A Nanobody Against a Bacillota Cold Shock Domain

A tyrosine, set in a β-strand between an aspartate and a phenylalanine, lay at the centre of the site considered here. The target was a cold shock domain-containing protein from Bacillota, and the binder was a 124-residue nanobody. All structures and binding outcomes were computed, and none was measured.

Target sequence: MKGTVKWFSAKRGYGFLVDADGIDYFVHYSEIQSEGFKTLRNNMEVSFMVEEDEKGRSIAKCVVPISEETSEEE

Starting binder: QVQLQQSGGGLVQAGGSLRLSCAASGRTSSPAIVGWFRQAPGKEREFVGGIRRIFGTTTYADSVRGRFTISRDDAKATVYLQMNSLKPEDTAVYYCATDRNNRAYIDFEDLDIWGQGTQVTVSS

Here is the predicted structure of the unmutated complex.
């Protein structure tokens, strides 16, 4: 799936994504697939997977930055 | 803001069937979660069942499992509650509900946007 980072807190270790349908997803820092610090920037485009937790809720997994603005990693 | 418009309902004989509709409009036509609830006179509102959009997962209260089915028509932005083998104890006002922030990770008990309600009456 593709989505946009709504916000992410490196201090708290989690944040939220939104997809094209306006659905809001929880993301834990351990799911971020980037080099160095596991963090995301607001409005960054990402690719991610969705899994059901034990309550059937949808959570984001395997989050990969795909924004053309990935130059912020430089 | 998302709005939910309900339709269907009415009077039916025991053993009959009805289909309720819950159409989403406004901020989103693609709610991440829709729950169905009912409230009989003098009773607290109770969960009937729900659907989560991402995997299409449906959940049902034990009292309706096997008789009620929830489905979704994305083209019409509508969730349906198909009620079969109706019993007099199914008589209630039925409500659909969703989350104002369209969160995929929210529980059915925390839904805060409600449809207007639809009376269902099952005669013996």
């Amino acid at each position: 799936m593709k989505g946009t980072v709504k916000w992410f807190s490196a201090k708290r270790g989690y944040g939220f994504l939104v997809d094209a349908d306006g659905i809001d997803y929880f993301v834990h820092y351990s799911e971020i697939q980037s080099e160095g610090f596991k963090t995301l920037r607001n409005n960054m485009e990402v690719s991610f997977m969705v899994e059901e937790d034990e309550k059937g809720r949808s959570i984001a997994k395997c989050v990969v930055p795909i924004s053309e603005e990935t130059s912020e990693e430089e | 803001q998302v709005q939910l418009q309900q339709s269907g309902g009415g009077l039916v004989q025991a053993g009959g069937s009805l289909r309720l509709s819950c159409a989403a409009s406004g901020r989103t036509s693609s709610p991440a979660i829709v729950g169905w609830f009912r409230q009989a006179p003098g009773k607290e509102r109770e969960f009937v069942g729900g659907i989560r959009r991402i995997f299409g997962t449906t959940t049902y209260a034990d009292s309706v499992r096997g008789r009620f089915t929830i489905s979704r028509d994305d083209a019409k932005a509508t969730v349906y509650l198909q009620m079969n083998s109706l019993k007099p104890e199914d008589t209630a006002v039925y409500y659909c509900a969703t989350d104002r922030n369209n969160r995929a990770y929210i529980d059915f008990e925390d839904l805060d946007i409600w449809g207007q309600g639809t009376q269902v009456t099952v005669s013996s």

Residues were numbered sequentially along each chain, without an antibody numbering scheme. At each step a mutation was made in the incumbent, the best design so far, and the variant was compared with it.

Step 1. I54T replaced a CDR2 isoleucine that rested against the target's Tyr25, Val50 and Ser58. With I54T installed, the nanobody was predicted to be an inferior binder. No reliable pose emerged. In this background, the smaller, more polar threonine may have given up nonpolar contact without compensation.

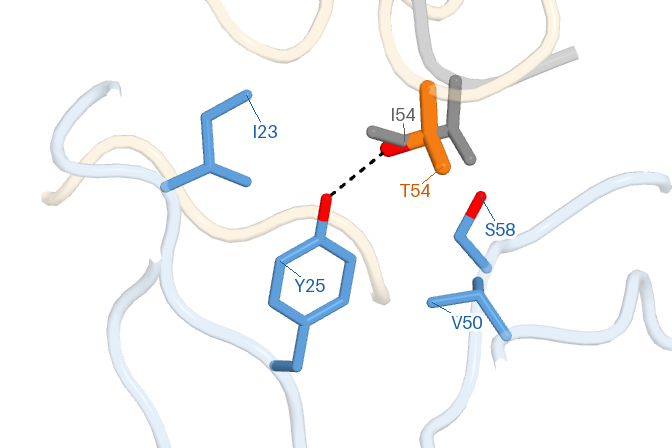
I54T near target Tyr25, Val50 and Ser58, with the old side chain gray, the new one orange and target residues blue. Throughout, dashed lines are the polar contacts of just the one model drawn; the description keeps to bonds found in a majority of the models.

Step 2. I54L exchanged the same isoleucine, beside target Tyr25, Val50 and Ser58, for its isomer. Predicted binding strength was lower than for the incumbent, and the variant could not be placed with confidence. Since leucine is just as hydrophobic, side-chain shape probably mattered here.

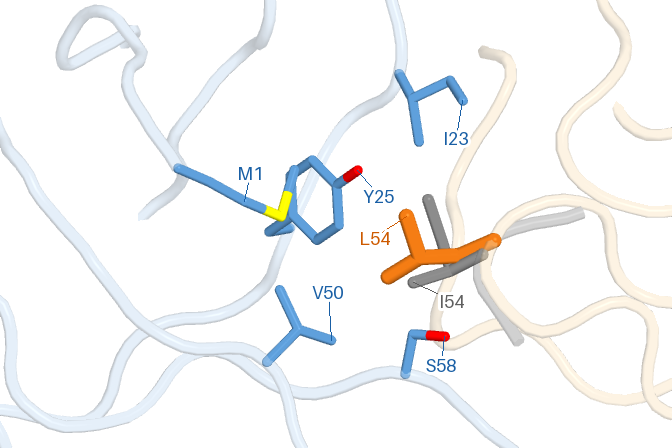
I54L with target Ile23, Tyr25, Val50 and Ser58.

Step 3. N102I altered a CDR3 asparagine that hydrogen-bonded to the backbone of target Gly22, touched Ile23 and paired backbone to backbone with Asp24. So mutated, the binder was expected to bind much less strongly. Its pose was uncertain, but isoleucine has no side-chain donor, so loss of the bond to Gly22 was a likely cause.

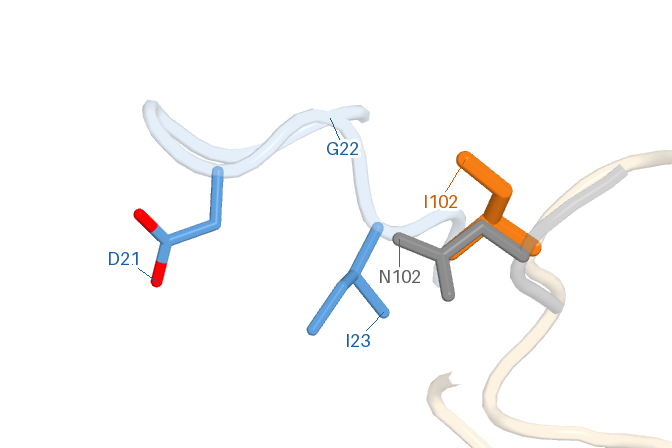
N102I beside target Asp21, Gly22 and Ile23.

Step 4. F55Y added a hydroxyl to the CDR2 ring that lay on target Val50, Glu51 and Glu52. The prediction was a regression from the incumbent. No dependable complex was obtained; the hydroxyl may have been crowded, or buried without a partner.

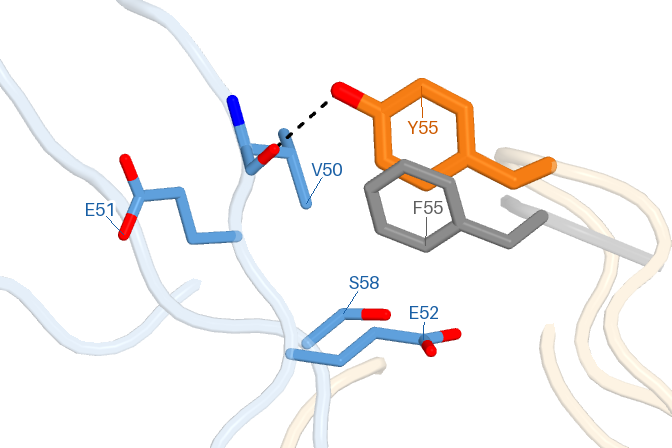
F55Y with target Val50, Glu51, Glu52 and Ser58.

Step 5. Y105D removed a CDR3 ring that contacted target Phe16, Asp24, Tyr25 and Phe26. Carrying Y105D, the modelled complex appeared more stable, and the variant became the incumbent. Asp105 touched only Phe26, but the binder's Arg103 now reached target Phe16, and its Ala104 packed against Ser58. A shorter side chain may have let the loop settle more closely.

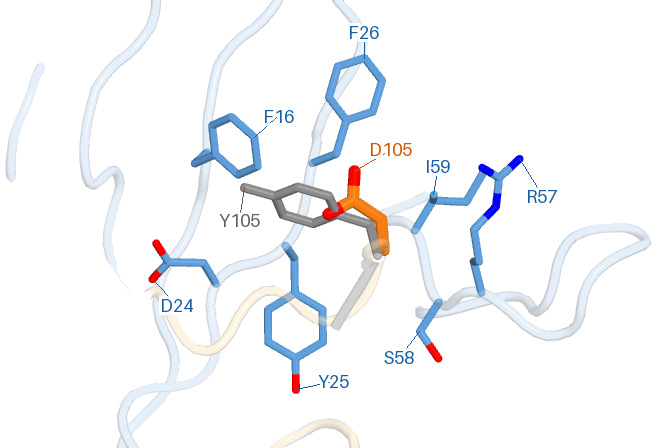
Y105D among target Phe16, Asp24, Tyr25, Phe26 and Arg57.

Step 6. R103Y replaced the CDR3 arginine that now leaned on target Phe16. In comparison to the incumbent, the variant showed a large loss of predicted affinity and had no well-defined pose. Arginine can lay its flexible chain and positive charge against an aromatic face, an arrangement that a rigid, neutral tyrosine perhaps could not reproduce.

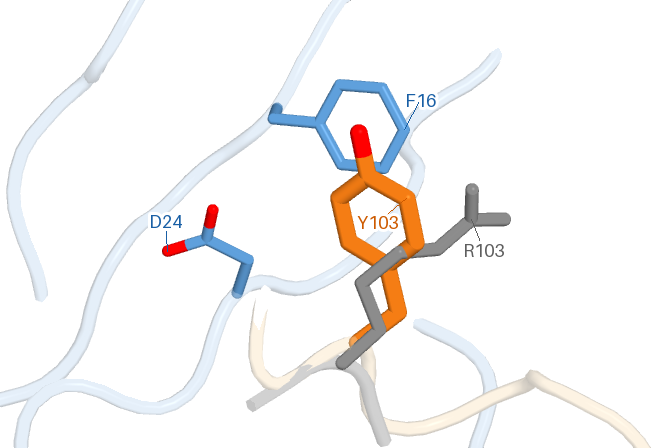
R103Y near target Phe16 and Asp24.

Step 7. A104G took the methyl from a CDR3 alanine that packed against target Tyr25 and Ser58 and formed backbone hydrogen bonds with Asp24 and Ser58. With A104G installed, the nanobody was predicted to be a far inferior binder, and its placement was unresolved. Glycine can make the same backbone bonds, so lost packing or a floppier loop was the likelier explanation.

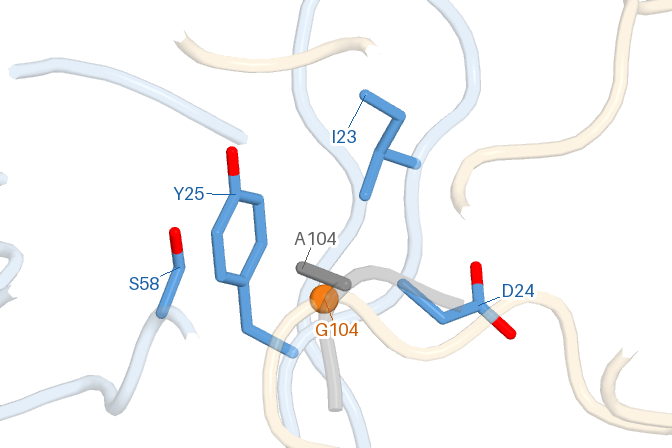
A104G with target Ile23, Asp24, Tyr25 and Ser58.

Step 8. N102L returned to the asparagine that bonded to the backbones of target Gly22 and Asp24. Computed binding strength fell far below the incumbent's, with no trustworthy pose. Leucine is close to asparagine in size and branching, which suggested that the polar amide was what counted.

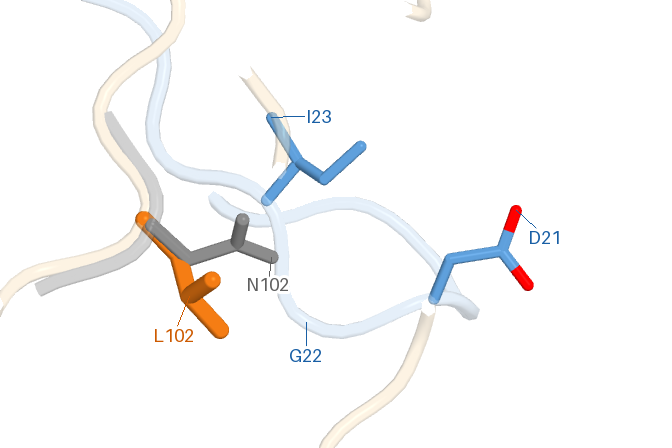
N102L beside target Asp21, Gly22 and Ile23.

Step 9. N102K put a long, positively charged side chain in place of the same asparagine, the partner of target Gly22 and Asp24. This binder was expected to bind much less strongly, and no convincing complex formed. Lysine can donate hydrogen bonds, but probably held its donor too far out to serve Gly22.

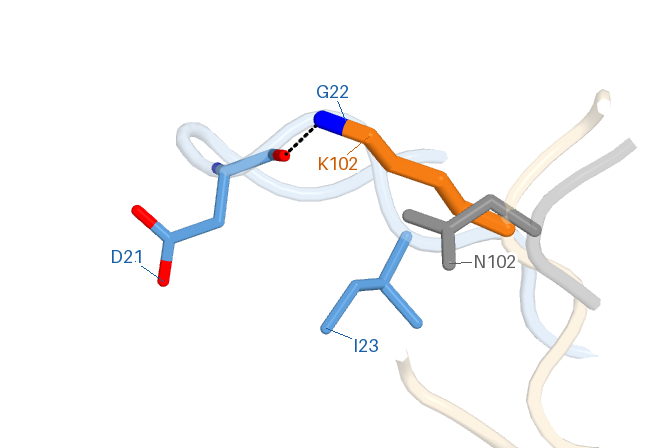
N102K beside target Asp21, Gly22 and Ile23.

Step 10. D105Q lengthened and neutralized the aspartate that touched target Phe26. The result was a predicted regression from the incumbent. Gln105 contacted both Phe26 and Ile59, while the binder's Arg52 lost a hydrogen bond to the backbone of target Gly56. The longer side chain may have nudged the binder out of position.

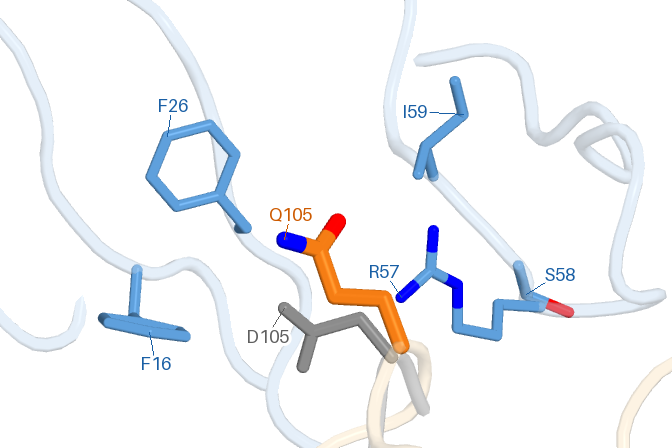
D105Q among target Phe16, Phe26, Arg57 and Ile59.

Step 11. R52W replaced that CDR2 arginine, which bonded to the Gly56 backbone and lay along target Gly56 and Arg57. Carrying R52W, the modelled complex appeared far less stable than the incumbent's, and its geometry was unreliable. A bulky indole was presumably unable to follow this edge of the target as a slender arginine did.

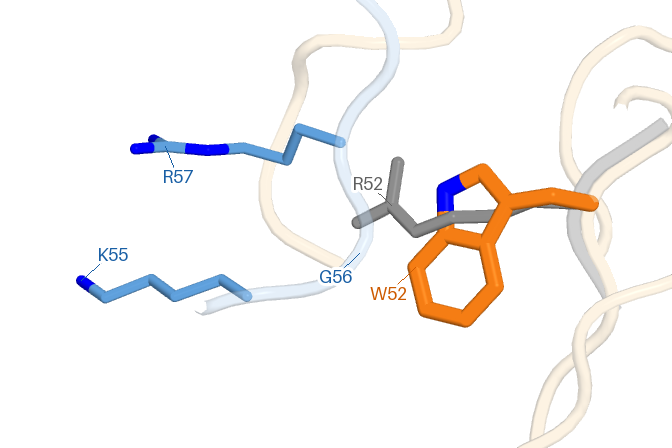
R52W, with the variant laid onto the earlier design's pose, near target Lys55, Gly56 and Arg57.

Step 12. F55Q substituted an amide for the ring on target Val50, Glu51 and Glu52. Compared with the incumbent, the variant showed a large loss of computed affinity and no settled pose. A flexible polar group was probably a poor cover for the valine and the nonpolar stems of the glutamates.

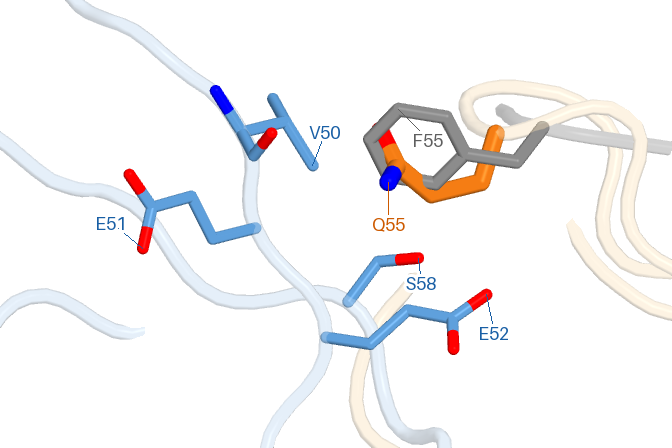
F55Q with target Val50, Glu51, Glu52 and Ser58.

Step 13. A32L enlarged a CDR1 alanine that touched target Ile23. With A32L installed, the nanobody was predicted to be a much poorer binder. No secure pose was available to show why, though the space may have held little more than a methyl group.

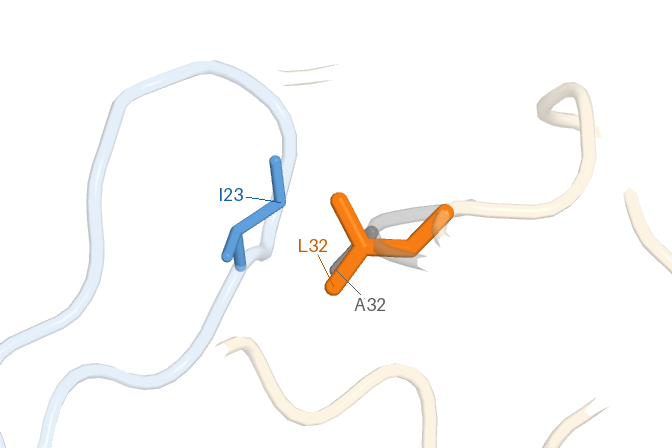
A32L next to target Ile23.

Step 14. A104P replaced the alanine that packed against target Tyr25 and Ser58 and paired with the Asp24 and Ser58 backbones. Predicted binding strength was about level with the incumbent's, and the mutation was not retained. Lacking a backbone NH, Pro104 lost the bond to Asp24, but it kept the other contacts and reached Ile23. Added packing and rigidity may have offset the missing bond.

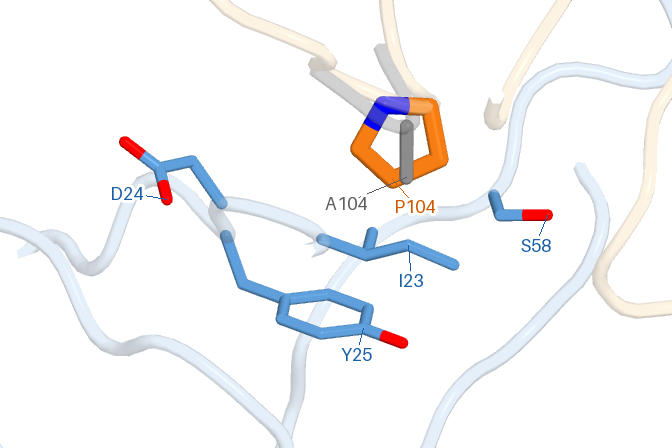
A104P with target Ile23, Asp24, Tyr25 and Ser58.

Step 15. I54T was tried again, now alongside Y105D, where Ile54 rested on target Tyr25 and Val50. This time the binder was expected to bind much more strongly, and it became the incumbent. Thr54 gave up Val50 but packed against Tyr25 and hydrogen-bonded to it. Y105D was the only difference from step 1, so removing the binder's Tyr105, which had also touched Tyr25, may have allowed the geometry that this bond required.

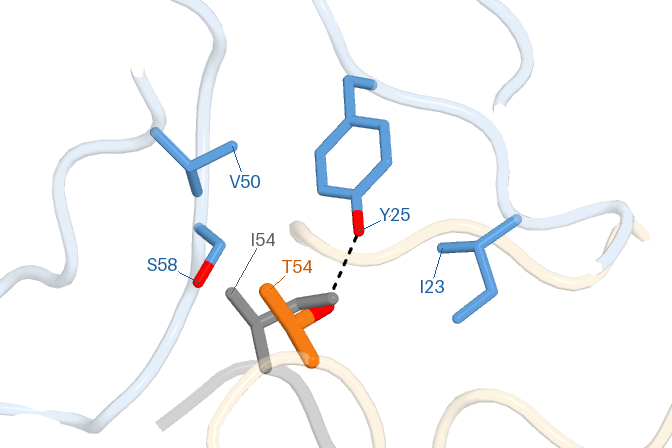
I54T with target Ile23, Tyr25, Val50 and Ser58.

Step 16. D105E added a methylene to an aspartate that by now only grazed target Phe26, Arg57, Ser58 and Ile59. The prediction was a regression from the incumbent. Glu105 lay against Phe16 and Phe26. Because the charge was unchanged, length was the likely fault, bringing a carboxylate up against aromatic rings.

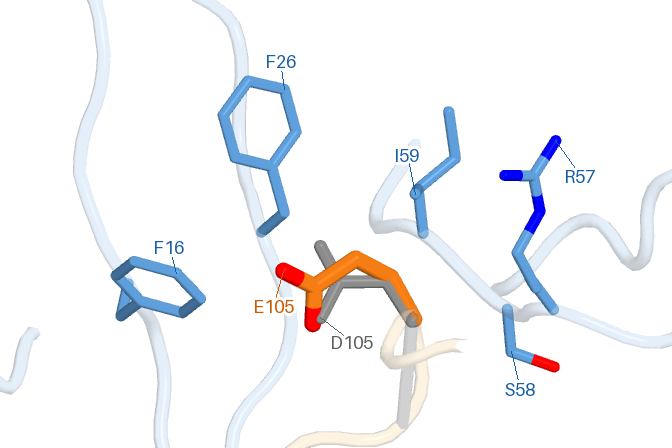
D105E among target Phe16, Phe26, Arg57 and Ile59.

Step 17. F55L put an aliphatic side chain in place of the ring on target Val50 and Glu52. Carrying F55L, the modelled complex appeared far less stable than the incumbent's. Leu55 touched the same residues, and the binder's Asp105 gained contact with target Phe26, so the contacts did not explain the drop. A flat ring may simply have fitted this surface better.

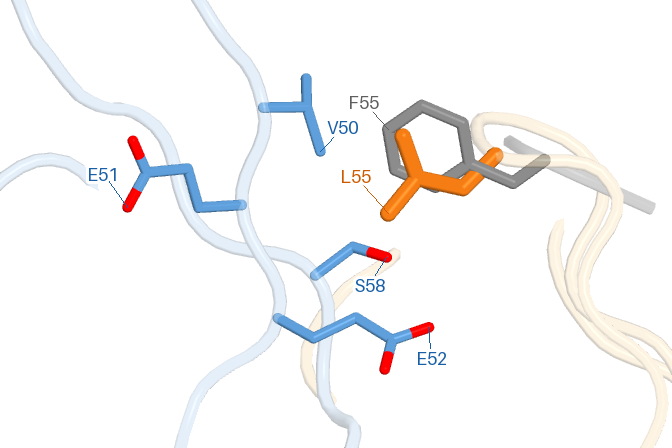
F55L with target Val50, Glu51, Glu52 and Ser58.

The best design overall was that of step 15, carrying Y105D+I54T. It had a confidently modelled interface and was predicted to bind far better than the starting nanobody.

Final binder: QVQLQQSGGGLVQAGGSLRLSCAASGRTSSPAIVGWFRQAPGKEREFVGGIRRTFGTTTYADSVRGRFTISRDDAKATVYLQMNSLKPEDTAVYYCATDRNNRADIDFEDLDIWGQGTQVTVSS

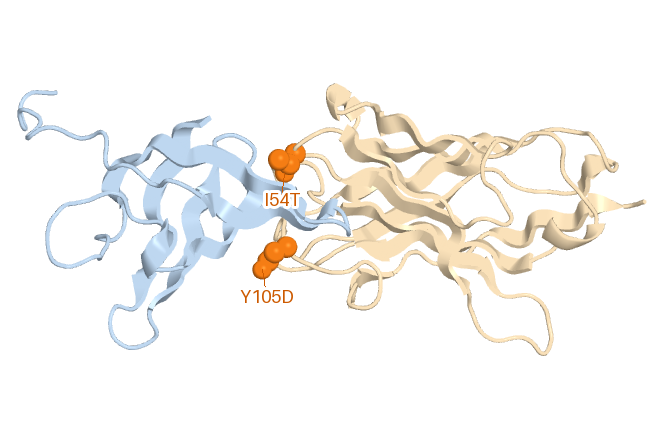
The whole final complex, with the target pale blue, the binder pale orange and the side chains that differ from the start as orange spheres.

The predictions favored a binder whose CDR3 paired with the target's strands. Asn102 supplied a short amide for the backbone of target Gly22, and neither hydrophobic residues nor lysine could replace it. Position 104 suited a compact side chain against target Tyr25 and Ser58, with alanine and proline about equal and glycine far behind. Arginine was preferred to tyrosine at 103, over target Phe16. At 105, a short aspartate outperformed tyrosine, glutamine and glutamate despite making little contact.

In CDR2, the predictions favored threonine at 54 as a hydrogen-bond partner for target Tyr25, but only once Asp105 was present. They also favored an unsubstituted phenyl ring at 55, over target Val50 and Glu52, and arginine at 52, along Gly56 and Arg57. The binder's Ala32 in CDR1 remained against target Ile23. Around these, binder Arg53 and Asp107 formed salt bridges with target Asp21 and Arg57 respectively, and binder Thr57 hydrogen-bonded to Glu52, although none of these positions was varied.

The changes to avoid, on these predictions, were added bulk at 32 or 52, loss of the amide at 102, glycine at 104, longer side chains at 105, and tyrosine, glutamine or leucine at 55.